# Sequence changes in a minibinder against a phosphomevalonate dehydratase small subunit-like domain

The target is the phosphomevalonate dehydratase small subunit-like domain-containing protein from Actinomycetota, and the sequence shown may be one domain of it. The binder is a 70-residue minibinder. Both chains are numbered sequentially.

Target sequence: MTIDVRPLTPGTATGAPLRLDESLSFWGGFDATTGAIIDVHHPQRGETLTGRVLLMPAGRGSSSGSALLAEALRLGTAPAAIVLGRVDEIIALGAVVGEELYGVGCPVVSVEGELPSVGGFSAAVVRSDPDAGRGELELREG

Starting binder sequence: MRIRKHKIADYVFELLIDPEARRLTVRRYPADDPDAEQKLVLRFPPDRDSGGSLYLVVYAANDADDADAN

Backbone model:
Amino acid sequence: MTIDVRPLTPGTATGAPLRLDESLSFWGGFDATTGAIIDVHHPQRGETLTGRVLLMPAGRGSSSGSALLAEALRLGTAPAAIVLGRVDEIIALGAVVGEELYGVGCPVVSVEGELPSVGGFSAAVVRSDPDAGRGELELREG
Amino acid sequence: MRIRKHKIADYVFELLIDPEARRLTVRRYPADDPDAEQKLVLRFPPDRDSGGSLYLVVYAANDADDADAN
């Protein structure tokens, strides 16, 4: 299954999809050293984001969240890509910082409608080219 | 020192990267209202193997009503 998405940061990445039921703040809800959701109130606490194609409704805005995503990119614990339910430039900035400082990218895109269900798919591919105005999310069956 | 500029959605981000000071300054402003600027200052380790961490040092906004937004 393939859908068009809005590109925010450039790149192509593949990973097993992980769809979050609730938004995640990278500042307080995520541990950059382990790649895990640590927010005690998050329904998916303890899941790891590392190397996944993360689908979530939105980020929870805090300027420190950009720093935490960039730190996760530096440490190698970040998602492979991020698919947002709505545009979040704080998340996108974290990806830009990781690329600019360490050469480690994370394509960030947003859907125009609802986030897709990921049940029945074993892999996701994100292709994002903001300069061309092109973005694509592909969900692949296992 | 180098300067990088990124447009993301309706915002422009200008990154001033000073590797000797280990400092990244980010100016964020709406593309249609540059005077509504927000500024972040981050410290960063020089590479992926260095000790320490990347962290926010300063957050500031030019709009006085938003001075302590985060």

The effects described here, structures and outcomes alike, were computed with a structure prediction model and may not hold for real binding.

The site on the target is largely helical. One helical stretch, from S63 to R74, offers small and polar residues (S63, S64, A67) and ends in the charged pair E71 and R74. A second, from E89 to Y102, presents a greasy face of A92, L93, V96, V97 and L101, with the acids E89 and E100 among them. Strand residues R6 and L8 and loop residues W27, S62 and V87 complete the surface. In the starting model, binder strands 1 to 3 lay mainly against the second stretch, while strands 4 and 5 lay mainly against the first. Each round below tested swaps on the template, the best design found up to that point.

## 1. Round 1: R4->Y and R48->L

This round replaced two binder arginines, R4 on strand 1 and R48 on strand 4. The variant scored far below the template, which stayed unchanged. In the template, R4 packed against target E100 and formed a salt bridge with it, while the side chain of R48 hydrogen-bonded to the backbone of R74 and packed on R74 and V104. Y4 kept the packing on E100 but not the salt bridge, and L48 had only a faint contact with E71. Losing a positive charge beside an acid probably contributed. The binder also shifted on the target, so the two swaps cannot be judged separately.

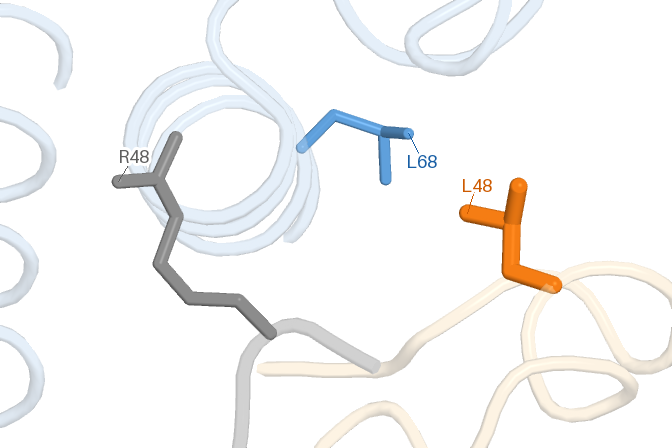
Close-up of R48->L, with the old binder laid onto the new pose, the old side chain in gray, the new one in orange and target residue L68 in blue. Dashes in these pictures mark polar contacts in a single prediction; the text counts only contacts that most of the models share.

## 2. Round 2: P46->F and V57->K

Here strand 4 received an aromatic residue in place of P46, and a loop valine, V57, became lysine. The pair scored above the template, and both swaps were carried forward. P46 had made only slight contact with target Y102, whereas F46 packed on L101. Neither V57 nor K57 had a steady target contact. A large hydrophobic ring meeting a leucine is a plausible source of the gain, but the pose also moved: I8 and L15 of the binder gained packing on L93, V96 and V97, while L40 and L42 gave up contacts with S63 and A67. The credit therefore belongs to the pair.

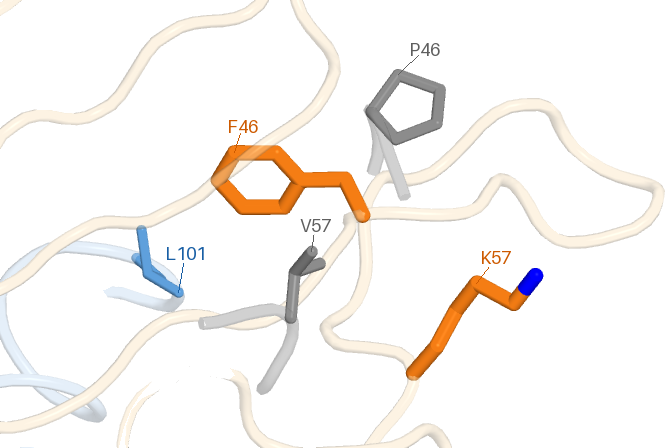
Close-up of P46->F and V57->K, with the old binder laid onto the new pose and target residue L101 shown.

## 3. Round 3: R4->Q and I8->Y

Two strand 1 residues were swapped, R4 for a neutral polar side chain and I8 for a larger aromatic one. Binding was predicted to weaken greatly, and the template was kept. R4 had held its salt bridge with E100; Q4 still packed there, without the charge pairing. I8 had packed on E89, A92 and L93, and Y8 exchanged the L93 contact for one with L8. Contacts of H6 with E100, L42 with S63 and N62 with S63 disappeared too. The missing charge pair offers a likely partial reason, though the effect of I8->Y was not isolated.

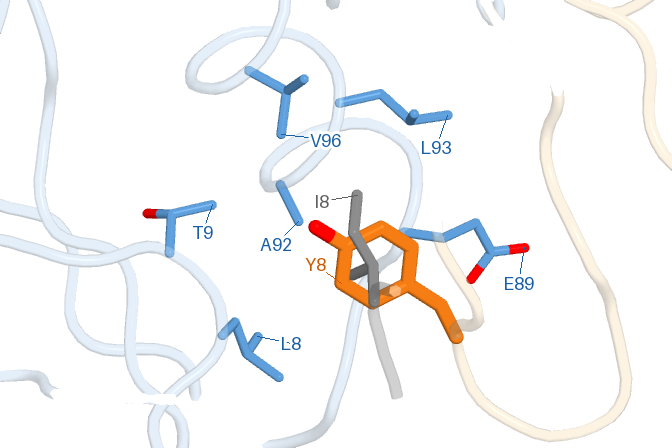
Close-up of I8->Y, with target residues L8, T9, E89, A92, L93 and V96.

## 4. Round 4: L15->W and Y59->V

The swaps placed a tryptophan at L15, on strand 2, and a valine at Y59, in a loop. This version fell far short of the template and was not adopted. L15 had packed on V96, V97 and E100, but W15 kept only E100. Y59 had touched W27 and L68 lightly, and V59 retained a light touch on W27 alone. Contacts made by I8, I17 and L42 were lost as well. The bulk of tryptophan may not fit where leucine had sat against the two valines, although the change at position 59 came with it.

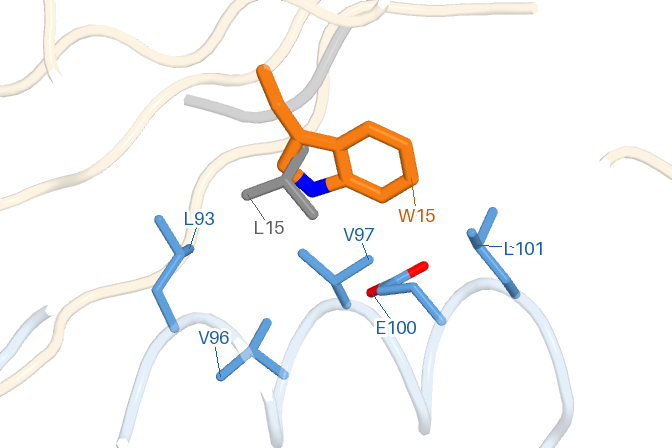
Close-up of L15->W, with target residues L93, V96, V97, E100 and L101.

## 5. Round 5: L15->H and L42->I

Position 15 was swapped again, this time to histidine, together with a leucine-to-isoleucine swap at position 42 on strand 4. The result scored far below the template, which was retained. H15 packed on L93, V96 and E100 and added a hydrogen bond to E100, but it lost the contact with V97 that L15 had made. I42 packed on S63 just as L42 had. Elsewhere, H6 no longer packed on E100, I17 lost L101, and the backbone hydrogen bond from V41 to S63 was gone. A more polar side chain may suit this greasy patch poorly despite its new hydrogen bond.

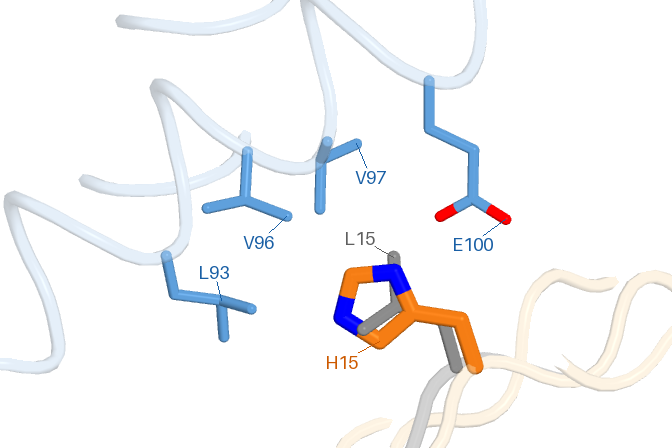
Close-up of L15->H, with target residues L93, V96, V97 and E100.

## 6. Round 6: R4->Y and V58->F

Tyrosine returned at position 4, now paired with phenylalanine at V58 in the loop after strand 5. The pair was predicted to weaken binding, and neither swap was kept. As before, Y4 packed on E100 without the salt bridge that R4 provided. F58 held all of V58's contacts, with A67, L68 and E71, and added W27. Yet L42 lost its packing on S63, and hydrogen bonds from the L56 backbone to Y102 and from N62 to S63 vanished. The lost charge pairing at E100 again fits the decline; the larger contact area at position 58 did not offset it.

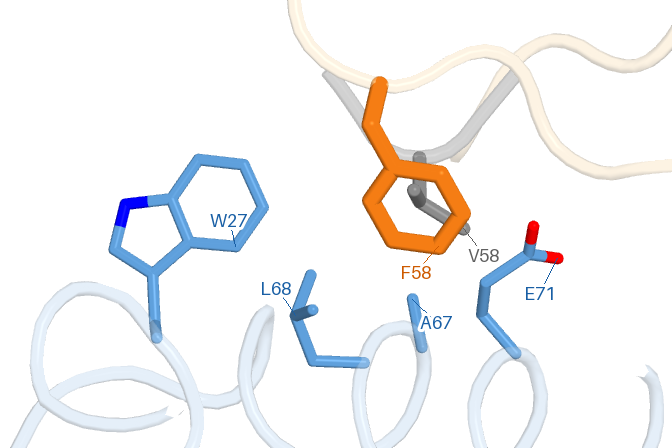
Close-up of V58->F, with target residues W27, A67, L68 and E71.

## 7. Round 7: Y11->N and F44->K

Both swaps exchanged an aromatic side chain for a polar one: Y11, on strand 2, became asparagine, and F44, on strand 4, became lysine. The new version scored above the template, so N11 and K44 joined F46 and K57 in it. Y11 had packed on E89; N11 did the same and added a hydrogen bond to it. F44 had packed on S64 and A67, and K44 kept both contacts while hydrogen-bonding to S64. Binder R28 also formed a salt bridge with E89. Polar side chains probably suit these polar neighbors better than aromatic rings, but the two swaps were never separated.

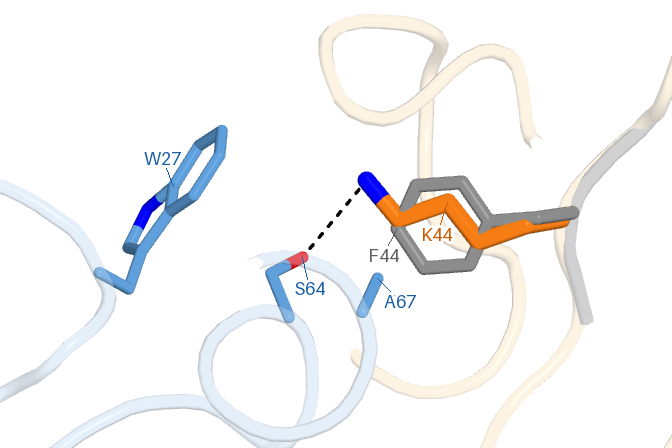
Close-up of F44->K, with target residues W27, S64 and A67.

## 8. Round 8: D10->L and N11->R

This round removed the acid D10, in the loop before strand 2, and replaced the neighboring N11 with arginine. The score was about level with the template, which was left as it stood. D10 had formed a salt bridge with target R6, whereas L10 had no steady contact. R11 exchanged N11's hydrogen bond to E89 for a salt bridge and still packed there. Meanwhile I8 lost its packing on E89, L93 and V96. One charge pair lost and another gained may roughly have balanced, and a basic residue at position 11 appears tolerable in this pairing.

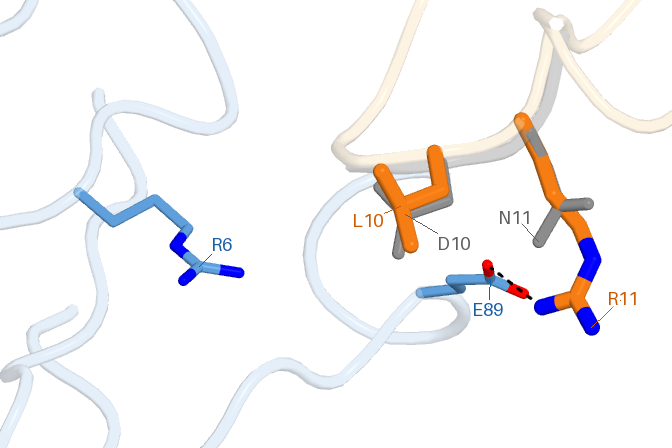
Close-up of N11->R and D10->L, with target residues R6 and E89.

## 9. Round 9: K7->Q and F13->H

K7, on strand 1, gave up its charge, and F13, on strand 2, became a more polar aromatic residue. Little changed in the prediction: the variant scored about the same as the template and did not replace it. K7 had only grazed target L8, and Q7 did likewise. F13 had packed on E89 and L93; H13 maintained both contacts and gained a hydrogen bond to E89. Histidine is still a ring, with polar atoms that can engage an acid, which probably explains why the site accommodated it.

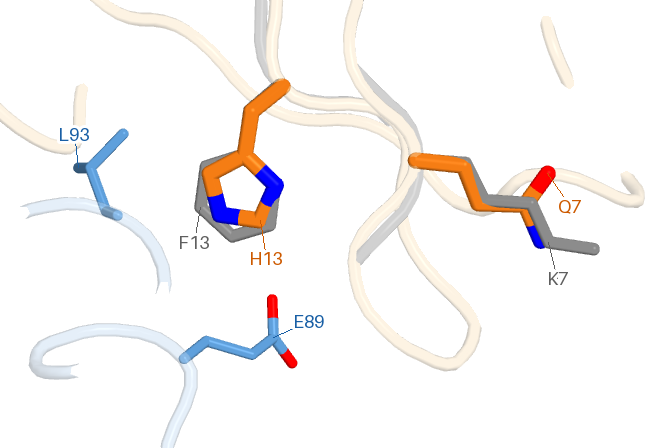
Close-up of F13->H and K7->Q, with target residues E89 and L93.

## 10. Round 10: L15->F and V58->L

Two hydrophobic residues were swapped for larger ones, at position 15 on strand 2 and position 58 in the loop. The design was predicted to bind less well than the template, and it was set aside. F15 kept L15's packing on V96, V97 and E100 and added L93. L58 preserved V58's contacts with A67, L68 and E71. The recorded losses were at K44, whose hydrogen bond to and packing on S64 disappeared. Greater bulk may have disturbed the fit, but the local contacts do not show which swap was responsible.

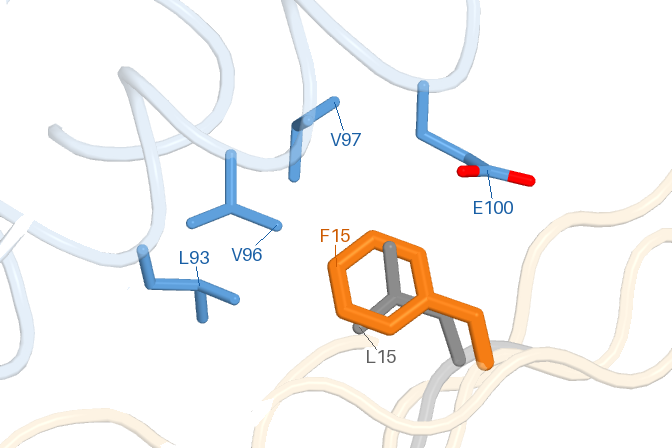
Close-up of L15->F, with target residues L93, V96, V97 and E100.

## 11. Round 11: A9->Q and K44->E

The small loop residue A9 became glutamine, and K44 was reversed in charge to glutamate. Together they scored far below the template, which did not change. A9 had lightly touched R6, L8, V87 and E89, while Q9 packed on L8 and V87. E44 kept the hydrogen bond to S64 and the packing on A67, losing only the packing on S64. I8 no longer packed on E89 or L93, and N11 lost its packing on E89. The larger residue at position 9 might have disturbed these neighbors, but the contacts do not fully explain so large a drop.

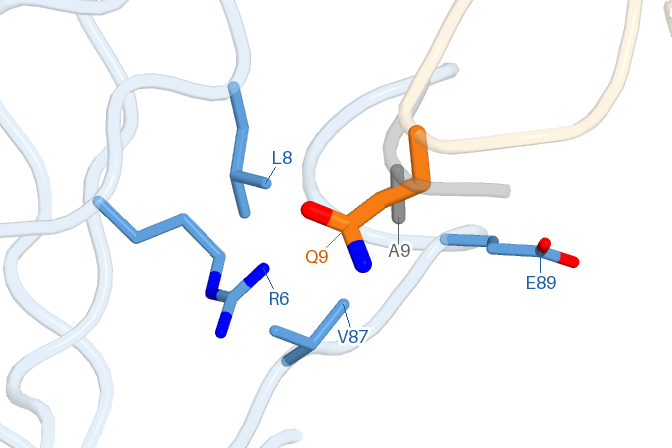
Close-up of A9->Q, with target residues R6, L8, V87 and E89.

## 12. Round 12: H6->A and L56->M

H6, on strand 1, was cut back to alanine, and L56, on strand 5, became methionine. The combination was predicted to weaken binding and was not carried forward. H6 had packed on V96 and E100 and hydrogen-bonded to E100; A6 kept only V96. M56 retained L56's packing on A67 and L101 and its backbone hydrogen bond to Y102, and it added V97. R2 gained a salt bridge with E100, evidently without full compensation. Alanine is too short and nonpolar to replace histidine's polar contact, which may account for part of the loss.

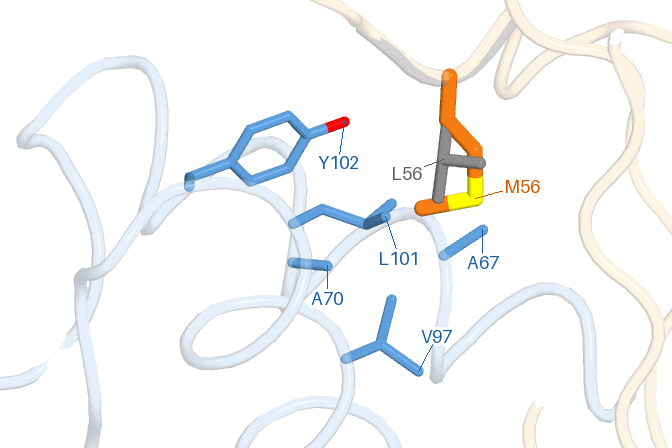
Close-up of L56->M, with target residues A67, A70, V97, L101 and Y102.

## 13. Round 13: Y55->R and L56->F

Two adjacent strand 5 residues were swapped, Y55 for arginine and L56 for phenylalanine. The outcome was far worse than the template, which remained in place. Y55 had packed on target R74; R55 still did, but now with like charges close together. F56 packed on A67, A70, V97 and L101, more residues than L56 had reached, yet its backbone hydrogen bond to Y102 was lost and one from L54 to Y102 appeared. Repulsion between the two arginines is a reasonable partial explanation, with the effect of the larger ring left unresolved.

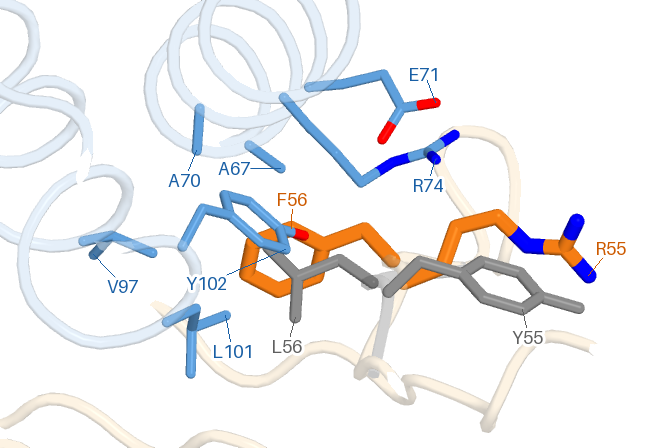
Close-up of L56->F and Y55->R, with target residues A67, A70, E71, R74, V97, L101 and Y102.

## 14. Round 14: L54->I and L56->Q

Strand 5 was altered again, with isoleucine at L54 and glutamine at L56. The variant scored far below the template and was dropped. L54 had made only light contact with R74 and Y102, whereas I54 packed on A67 and L101, the residues L56 had previously covered. Q56 had no steady target contact. The pose shifted, bringing new hydrogen bonds from S50, G52 and S53 but removing contacts made by K44, Y55 and V58. Replacing a hydrophobic side chain with a polar one beside A67 and L101 probably hurt, though the shift blurs the comparison.

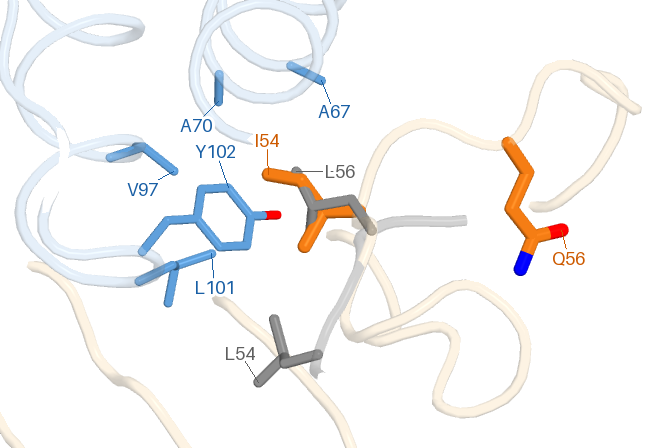
Close-up of L54->I and L56->Q, with the old binder laid onto the new pose and target residues A67, A70, V97, L101 and Y102.

## 15. Round 15: I17->K and A64->S

I17, on strand 2, became lysine, and A64, on the binder's helix, became serine. The prediction was weaker binding than the template's, so the template stood. I17 had packed on L101, a contact that K17 reduced to a faint touch. A64 had lightly touched S63, and S64 of the binder had no steady contact. L42 also lost its packing on S63, and K44 its packing on target S64. A charged side chain is a poor match for a leucine, which likely explains some of the decline.

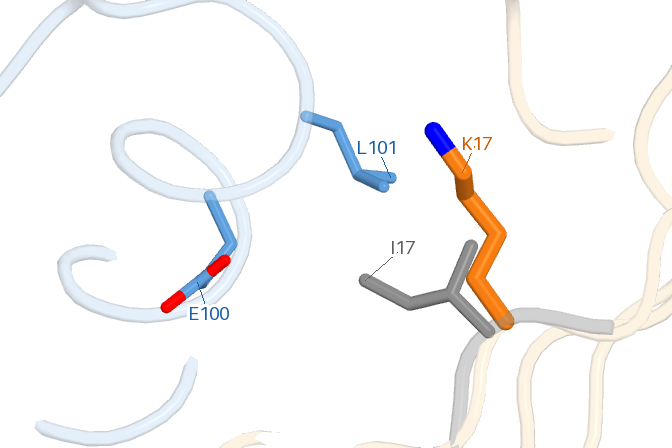
Close-up of I17->K, with target residues E100 and L101.

## 16. Round 16: L15->E and V58->I

The last round put glutamate at position 15 and isoleucine at position 58. It scored below the template, and neither swap was adopted. L15 had packed on V96, V97 and E100; E15 lost that packing and placed a like charge close to E100. I58 kept V58's contacts with A67, L68 and E71. R4 and H6 lost packing on E100, and H6 its hydrogen bond there, while R2 gained a salt bridge with the same acid. Repulsion between the two acids is the likeliest single reason, although V58->I was not tested alone.

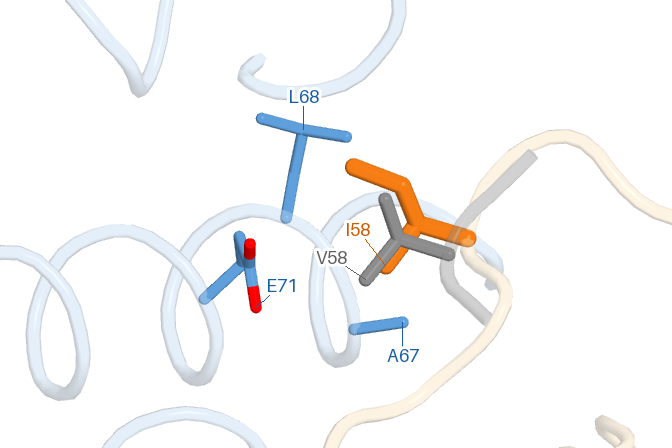
Close-up of V58->I, with target residues A67, L68 and E71.

## The final design and what the target wants

The best design was the template left by round 7, which carries P46->F, V57->K, Y11->N and F44->K. It scored far above the starting design, and its predicted interface is confident.

Final binder sequence: MRIRKHKIADNVFELLIDPEARRLTVRRYPADDPDAEQKLVLRKPFDRDSGGSLYLKVYAANDADDADAN

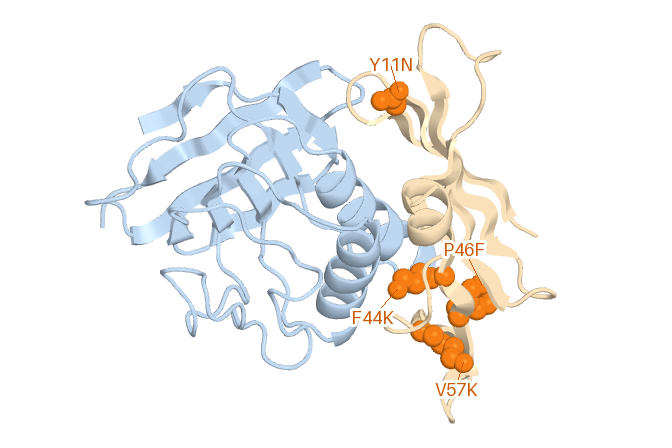
The whole final complex, with the target in pale blue, the binder in pale orange and the side chains that differ from the start as orange spheres.

The predictions favor a binder that meets the two acids of the second helical stretch with basic or polar groups. At E100, arginine at position 4 is the best supported choice: all three variants that removed its charge scored lower, each alongside another swap. Histidine at position 6 adds a polar contact, and its one replacement, alanine, also came with a decline. At E89, asparagine at position 11 belonged to an improved pair, and arginine there, tested with a second swap, made little difference. Position 13 accepted either phenylalanine or histidine.

Between and beyond these acids, the surface favors hydrophobic side chains of moderate size. Leucine at position 15 outscored tryptophan, histidine, phenylalanine and glutamate, so both bulk and polarity look risky there, even though every one of those variants carried a partner swap. Leucine at position 56 likewise stood above methionine, phenylalanine and glutamine, and isoleucine at position 17 above lysine. Valine at position 58 was not improved by phenylalanine, leucine or isoleucine, but its partners in those rounds were themselves suspect.

Near S64 and A67, lysine at position 44 did well within its pair, and glutamate there fared badly within another. Phenylalanine at position 46, facing L101, arrived with the first gain. Above all, the predictions advise against placing acids near E100 or a further positive charge near R74, and against assuming that more contacts mean a better design: several larger side chains touched more of the target and still scored lower.